A nanobody against a single-stranded DNA-binding protein

The surface covered by this nanobody was a patch of strands, a short stretch of helix and neighbouring loops on a single-stranded DNA-binding protein from Erysipelotrichaceae. Every structure and every effect on binding here came from prediction, so each is presumably a reasonable guess, but none was measured.

The target sequence was: MINYMMLEGRLINDPQPIKLEKNLKLQFQLEFNYFGNKTGVINCSVWNEKAKELTYLEKGMKIVAAGSLVPLEWDNKKTGLKSHGHEFRITDARKID

The starting nanobody was: QVQLVESGGGLVQAGGSLRLSCAASGLTSLNGAMGWFRQAPGKEREFVAAINFIGVTNYADSVKGRFTISRDNSKNTQYLQMNSLKPEDTAVYYCAARKGLNVRPGVTYDYWGQGTQVTVSS

Predicted complex (target, then binder):
């Protein structure tokens, strides 16, 4: 079963580090194009040694990234229903200029 | 208000060691990079070393293998261990801090200390 995604996008914020007990996470958002001139934003995460490699990334940089799609689910306290989202868990990326 | 205070500078003979410290106050959630720059008389300020919140480091070629940067995130303090000092290392050393994690030499730093003198005699 395949779960693989590749996007070219631009960071819209600086990566934010999160130190967990045994793990290290970077979070940021990528803006990407679809259908020619339309844009979208996806939440991204990078973990551990790959996170250390990508701390040079900053808002405004363009990258090509590869990884997997991870579902997110949470309780919406205003509606009382489950809310759904996705996260792009990046396993490799390269700045492009 | 963010303030950076350097300490540990002084006079030392060539071949000796010094350890610089820089404590940041007024930082509440700055999860970025801290670094050291130096400026000798008549020269431009130059990058020495940097370390970010997750421990990624970078060093100027002139100090690799002799200087070690470290960081205690719980104290918002960084340290520069300077070994095998040479007269060429004589300069005012400045502590700097920035919001972003990037430790490359050309990045802009937002906060600067007043500097501490390091003098290495022959």

Residues are numbered sequentially along each chain, with no antibody numbering scheme. At the outset, the binder's Asn31 in CDR1 touched target Pro17. CDR2, through binder residues 52 to 56, met target Pro17, Lys19, Leu24, Lys52 and Thr55. CDR3, through binder residues 98 to 104, met target Pro17, Thr55, Tyr56 and Glu58. Every mutation was in the binder, and each candidate was made from and compared with the best design up to that point, called the parent.

Candidate 1. Introducing Asn52Ser and Asn102Ile gave a large decline in predicted binding. Binder Asn52 had hydrogen-bonded to target Thr55. Binder Asn102 had formed a backbone-to-backbone hydrogen bond with Thr55, bonded to the backbone of target Tyr56, and rested against Tyr56 and Glu58. The candidate could not be placed reliably on the target, and the loss could not be assigned to either mutation.

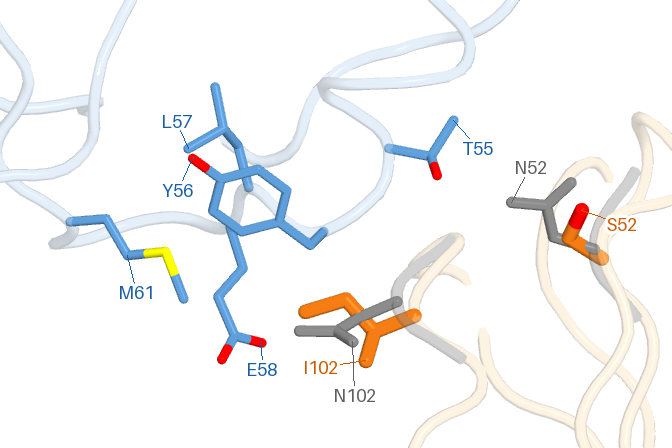
Asn52Ser and Asn102Ile near target Thr55, Tyr56 and Glu58, with old side chains in gray, new ones in orange and target residues in blue. Dashes in these pictures mark polar contacts in a single prediction; only those that persist from model to model count as bonds in the text.

Candidate 2. Applied to the starting binder, Ile54Asn with Asn102Tyr was predicted to be very detrimental to binding. Ile54 in CDR2 had lain against target Leu24, Lys52 and Thr55. The pair put a polar amide in that greasy contact and a bulky ring at binder position 102. No dependable pose emerged to show which mattered.

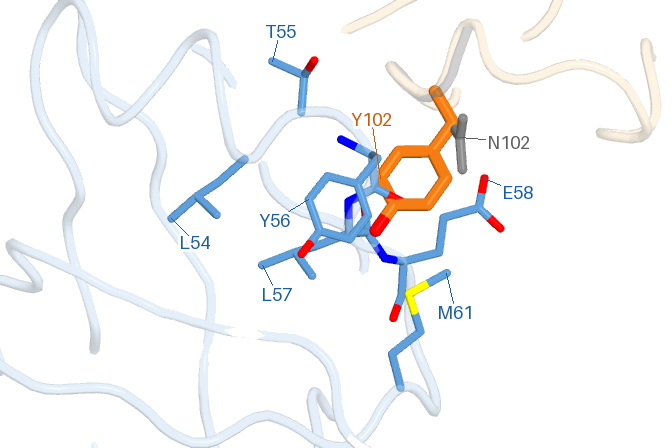
Asn102Tyr laid onto the parent's pose, near target Thr55, Tyr56 and Glu58.

Candidate 3. Once Asn52Leu and Phe53Gln were in the sequence, predicted affinity was much lower. Leucine had no side-chain group to replace the hydrogen bond to target Thr55, and glutamine lacked the ring that had covered target Pro17 and Lys19. Either could have hurt, and the modelled complex was too uncertain to separate them.

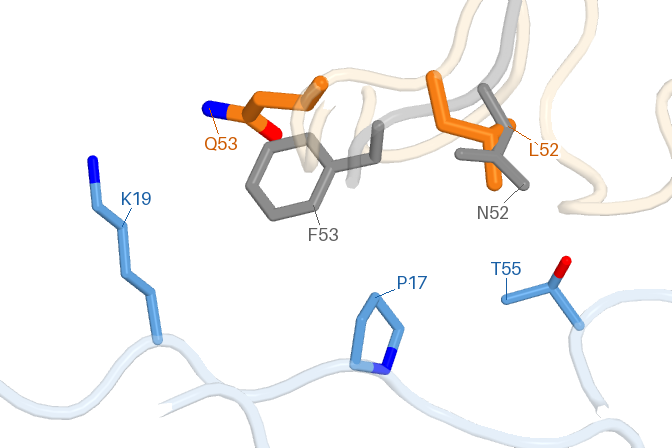
Asn52Leu and Phe53Gln with target Pro17, Lys19 and Thr55.

Candidate 4. Relative to the parent, Asn102Tyr alone greatly weakened the predicted association. Again there was no trustworthy pose, but this time one mutation was responsible. Asparagine had sat close to the backbone of target Thr55 and Tyr56, where tyrosine was plausibly too large.

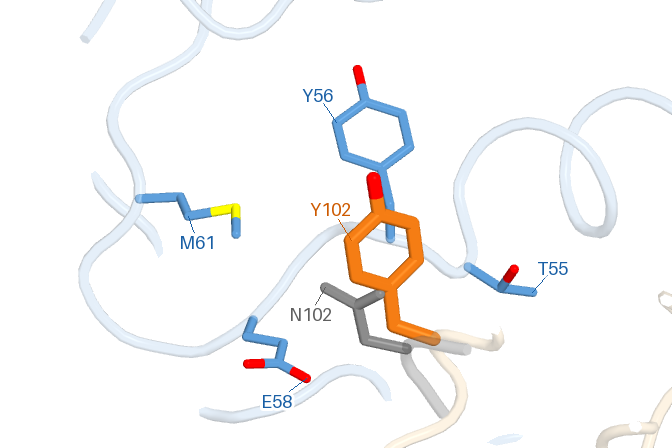
Asn102Tyr beside target Thr55, Tyr56 and Glu58.

Candidate 5. Edited by Asn102His, the binder was expected to hold the target far less strongly. Histidine can donate and accept hydrogen bonds, as asparagine does, yet it gave no settled arrangement against target Thr55 and Tyr56. Polarity apparently could not make up for the bulk of a ring. The starting design remained the parent.

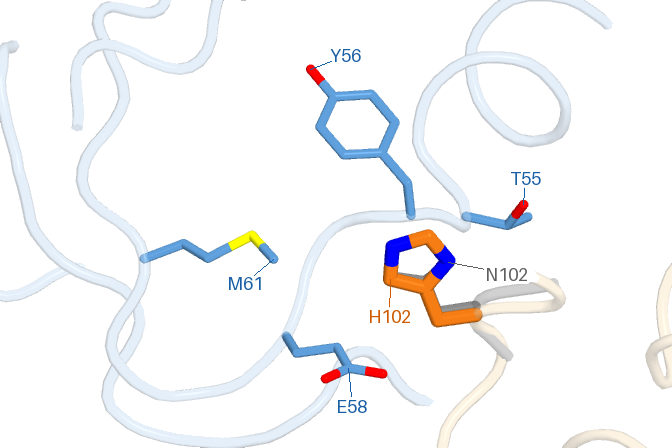
Asn102His beside target Thr55, Tyr56 and Glu58.

Candidate 6. Introducing Gly100Arg brought a large improvement in predicted binding. The glycine in CDR3 had made no lasting contact, whereas arginine lay against target Asp14 and Glu58 and formed salt bridges with both. Its long arm and broad, positively charged tip seemed well suited to spanning these acidic loop residues. This candidate became the parent.

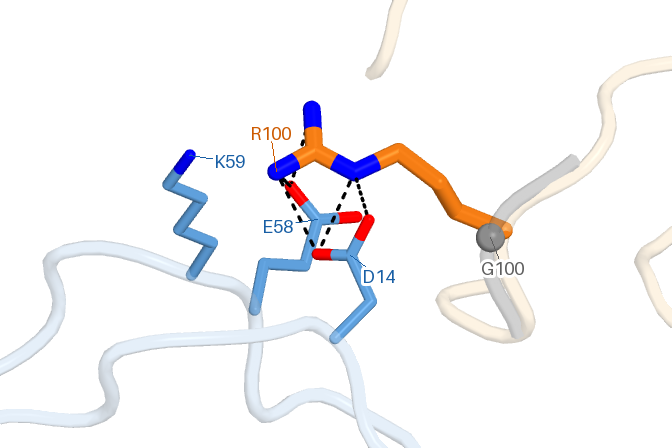
Gly100Arg with target Asp14, Glu58 and Lys59.

Candidate 7. Applied to the new parent, Asn31Tyr with Asn102Arg was predicted to be strongly detrimental. Binder Tyr31 touched target Pro17, as asparagine had. Arg102 still met target Tyr56 and Glu58, but the hydrogen bonds to the target backbone were gone, and binder Arg104 left Tyr56. That pointed toward position 102, although neither mutation was tried alone.

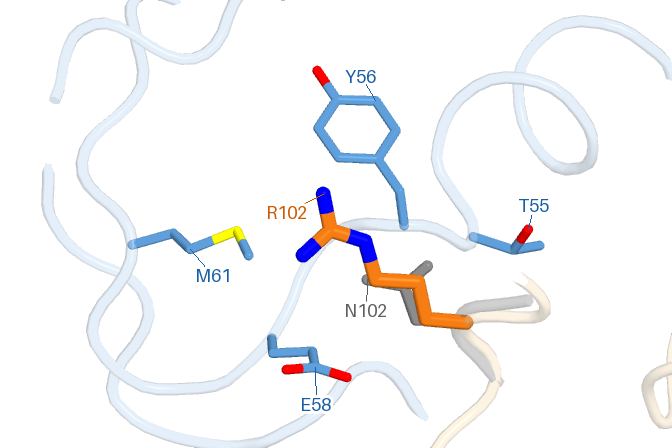
Asn102Arg with target Thr55, Tyr56 and Glu58.

Candidate 8. With Val56Leu in the sequence, computed affinity was much lower. Valine in CDR2 had touched target Lys52, and leucine reached Thr55 as well. However, binder Asn52 and Asn102 both lost their hydrogen bonds to Thr55. The longer side chain probably crowded that threonine, gaining a contact at the cost of more valuable ones.

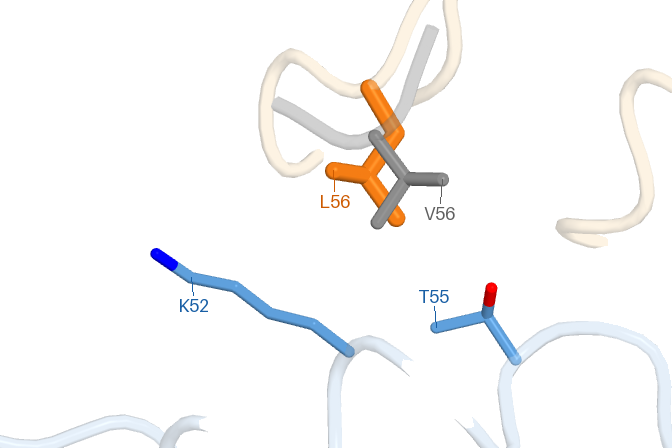
Val56Leu with target Lys52 and Thr55.

Candidate 9. Relative to the parent, Arg100Gly with Asn102Ser sharply weakened the modelled association. Glycine gave up the salt bridges to target Asp14 and Glu58. Serine kept the backbone bond to target Thr55 but none of asparagine's other contacts. Undoing the gain of candidate 6 might have been enough to explain the fall, so serine's own effect stayed unclear.

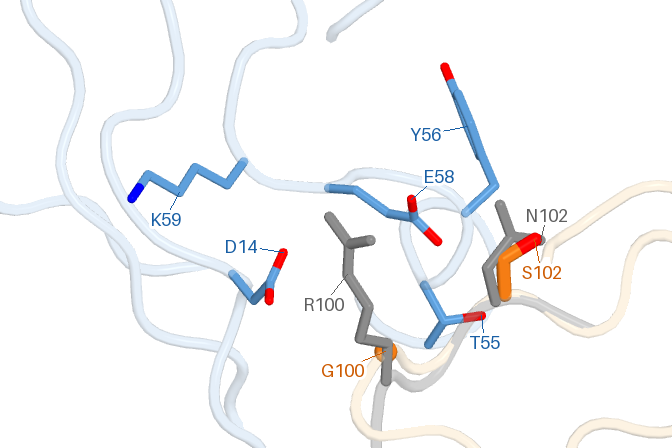
Arg100Gly and Asn102Ser with target Asp14, Thr55, Tyr56 and Glu58.

Candidate 10. When edited by Arg100Tyr, the binder was predicted to bind far less strongly. Tyrosine offered size and a hydroxyl group, but no positive charge for target Asp14 and Glu58, and its pose could not be determined with confidence. Simply filling the space was apparently not enough.

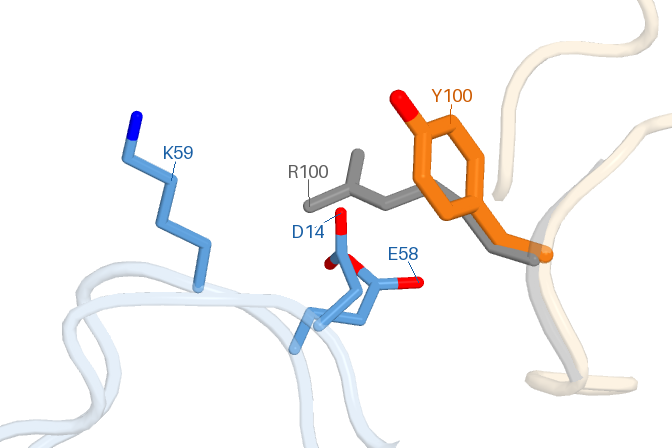
Arg100Tyr near target Asp14, Glu58 and Lys59.

Candidate 11. Introducing Leu101Asp produced a steep decline in predicted binding. Leucine in CDR3 had nestled against target Pro17 and Thr55, and the aspartate version had no reliable placement. Burying a carboxylate on a largely nonpolar surface is costly, and the acidic target residues nearby may have added repulsion.

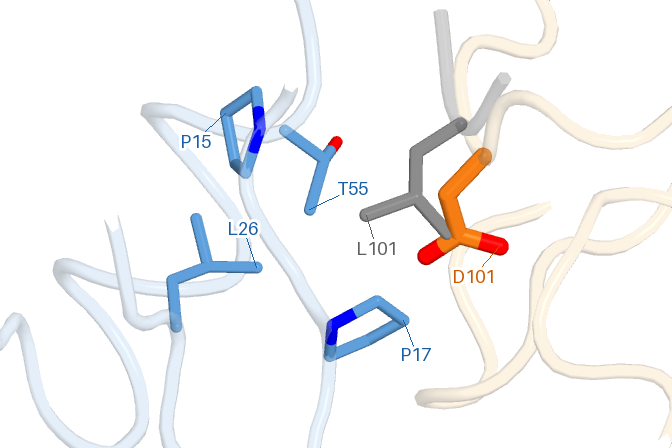
Leu101Asp near target Pro15, Pro17, Leu26 and Thr55.

Candidate 12. Applied to this parent, Arg98Ser was predicted to be detrimental, though less severely. Arginine's salt bridge to target Glu58 disappeared, and serine made no persistent contact. Binder Asn102 picked up a hydrogen bond to Glu58, but binder Arg100 lost its bridge to target Asp14. This suggested that the arginines worked together, with Arg98 helping to position its neighbour.

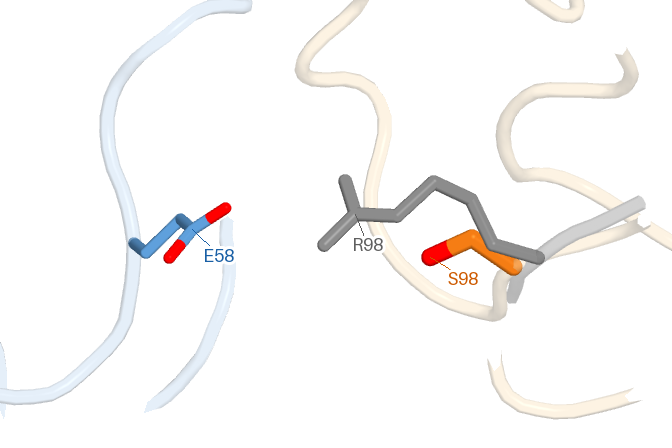
Arg98Ser with target Glu58.

Candidate 13. Once Asn102Tyr was in the sequence, now alongside Arg100, predicted affinity was again much lower. This time the contacts could be read. The ring touched target Tyr56 but made neither backbone hydrogen bond, while binder Asn52 let go of target Thr55 and binder Arg104 left Tyr56. Bulk here seemed to disturb both CDR2 and CDR3.

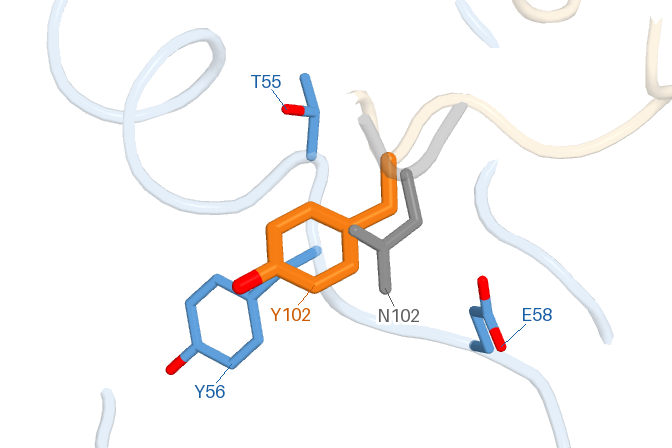
Asn102Tyr with target Thr55, Tyr56 and Glu58.

Candidate 14. Relative to the parent, Arg104His did not appreciably alter the predicted association. Histidine gave up arginine's contact with target Tyr56, while binder Ile54 shifted from target Thr55 toward Pro17 and Leu26. The Arg104 contact therefore looked dispensable, unless that shift compensated for it. Candidate 6 remained the parent.

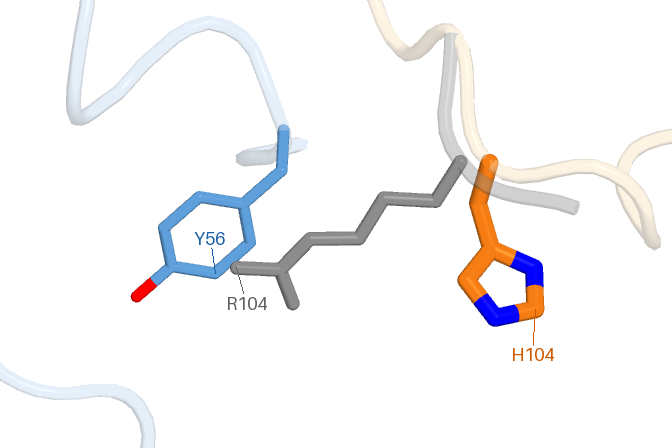
Arg104His with target Tyr56.

Candidate 15. Edited by Ile54Leu, the binder was expected to bind more strongly. In the parent, isoleucine had touched target Lys19, Leu24, Lys52 and Thr55. Leucine kept Lys19 and Leu24 and traded the others for Pro17, Leu26 and Ala51. Branching farther from the backbone probably let it settle into this hydrophobic hollow between strands and helix. Binder Arg104 left target Tyr56, yet this candidate became the parent.

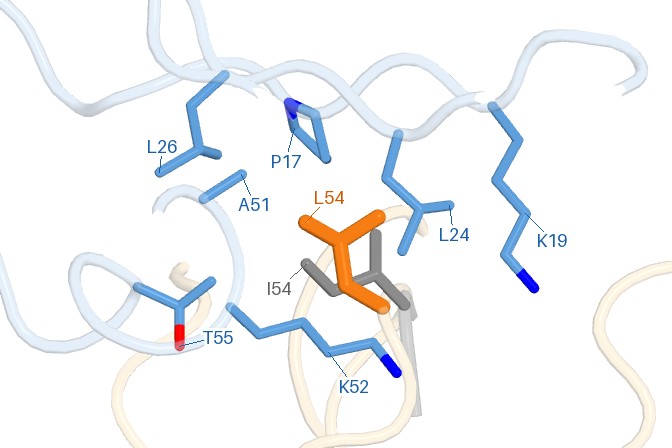
Ile54Leu among target Pro17, Lys19, Leu24, Leu26 and Ala51.

Candidate 16. Introducing Asn52Pro and Leu54Ile led to a large decline in predicted binding. Proline lost the hydrogen bond to target Thr55, isoleucine touched Thr55 in place of Ala51, and binder Val56 came away from target Lys52. Reversing the previous gain presumably cost something, and a rigid proline may also have reshaped CDR2.

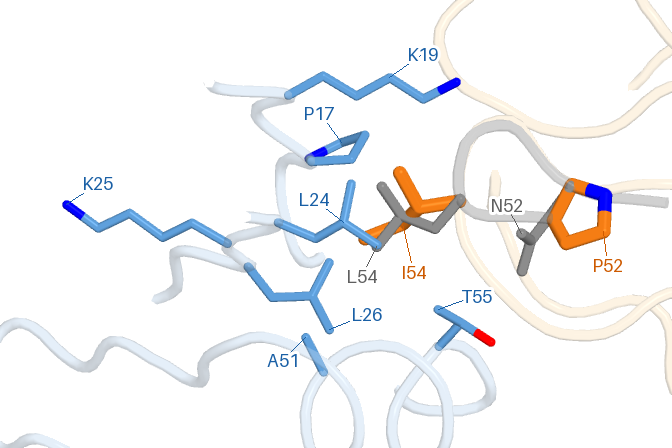
Asn52Pro and Leu54Ile with target Pro17, Leu24, Leu26, Ala51 and Thr55.

Candidate 17. Applied to the Leu54 parent, Arg100Gly with Arg104Asn was predicted to be detrimental. Binder position 104 had no regular target contact before or after, whereas glycine at 100 again removed the salt bridges to target Asp14 and Glu58. Their loss was the likelier cause, although the mutations came together.

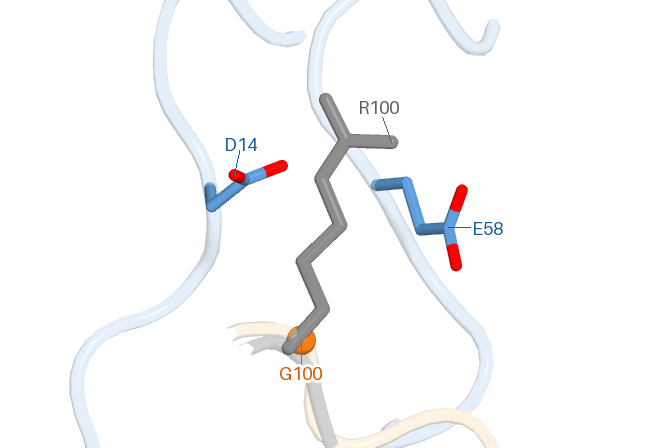
Arg100Gly with target Asp14 and Glu58.

Candidate 18. Once Leu54Phe and Asn102Ser were in the sequence, predicted affinity was higher. Phenylalanine kept target Pro17, Leu24, Leu26 and Ala51, left Lys19, and reached Lys25, Lys52 and Thr55. Serine lost the Glu58 contact and the bond to the Tyr56 backbone, but still touched Tyr56 and kept the backbone bond to Thr55. Binder Arg104 returned to target Tyr56. A better-filled hollow and a compact residue at 102 were both plausible contributors, and neither was isolated. Both went into the new parent.

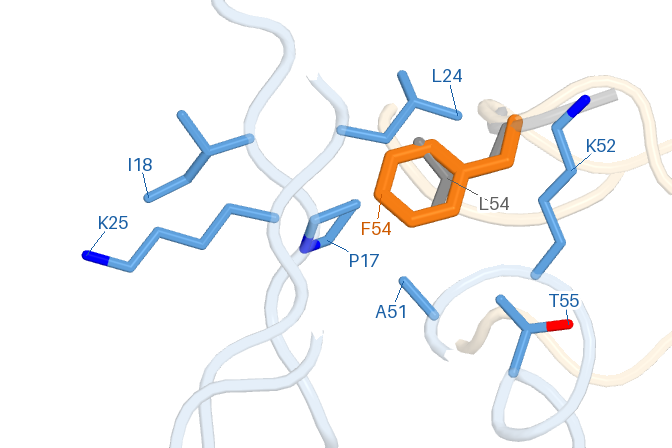
Leu54Phe among target Pro17, Leu24, Lys25, Ala51, Lys52 and Thr55.

Candidate 19. Relative to that parent, Arg98Lys with Arg100Met greatly weakened the predicted association. Lysine kept the charge but not the bridge to target Glu58, while methionine touched Glu58 with no salt bridges. Binder Ser102 also lost target Thr55 and Tyr56, and binder Phe54 lost target Lys25. Without the arginines, CDR3 appeared to loosen, and the parent was retained.

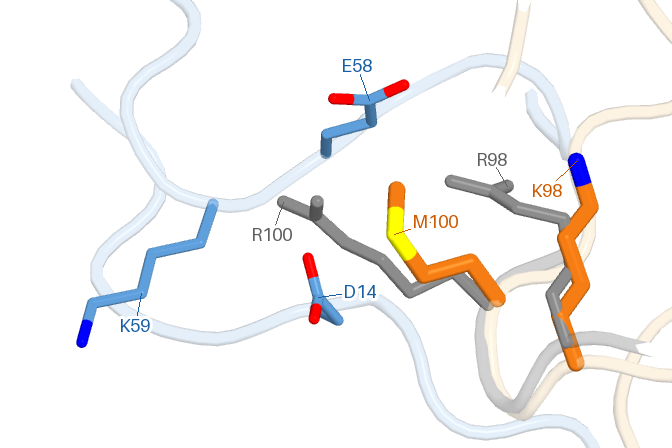
Arg98Lys and Arg100Met with target Asp14, Glu58 and Lys59.

The best design overall was candidate 18, which differed from the start by Ile54Phe, Gly100Arg and Asn102Ser. Its interface was modelled with confidence, and it was predicted to bind far better than the starting nanobody.

Its sequence was: QVQLVESGGGLVQAGGSLRLSCAASGLTSLNGAMGWFRQAPGKEREFVAAINFFGVTNYADSVKGRFTISRDNSKNTQYLQMNSLKPEDTAVYYCAARKRLSVRPGVTYDYWGQGTQVTVSS

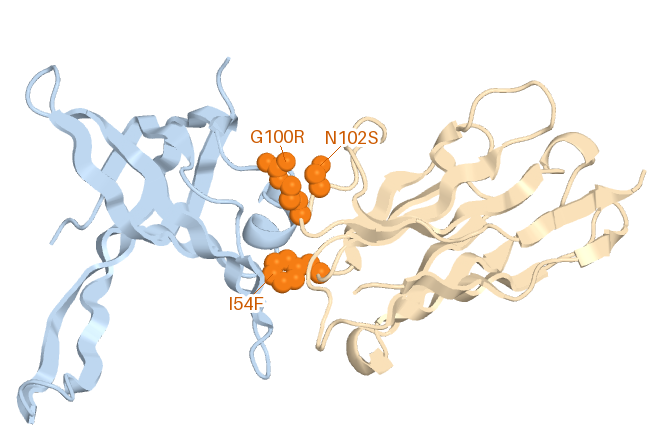
The whole final complex, with the target in pale blue, the binder in pale orange and the side chains that differ from the start as orange spheres.

So what did this target want? At its acidic residues, Asp14 and Glu58, the predictions favored arginine at binder positions 98 and 100. In the hollow lined by target Pro17, Leu24, Leu26 and Ala51, they favored a hydrophobic side chain at binder position 54: leucine over isoleucine, and phenylalanine when accompanied by Ser102. Binder Phe53 and Leu101 completed the nonpolar cover over target Pro17.

Around target Thr55, the predictions favored a close fit that preserved hydrogen bonds, with binder Asn52, the compact Val56, and a small polar residue, asparagine or serine, at 102. Binder position 104 appeared more forgiving. They argued against rings or other bulky side chains at 102, leucine at 56, a negative charge at 101, and giving up either of the arginines that faced the target's acidic residues.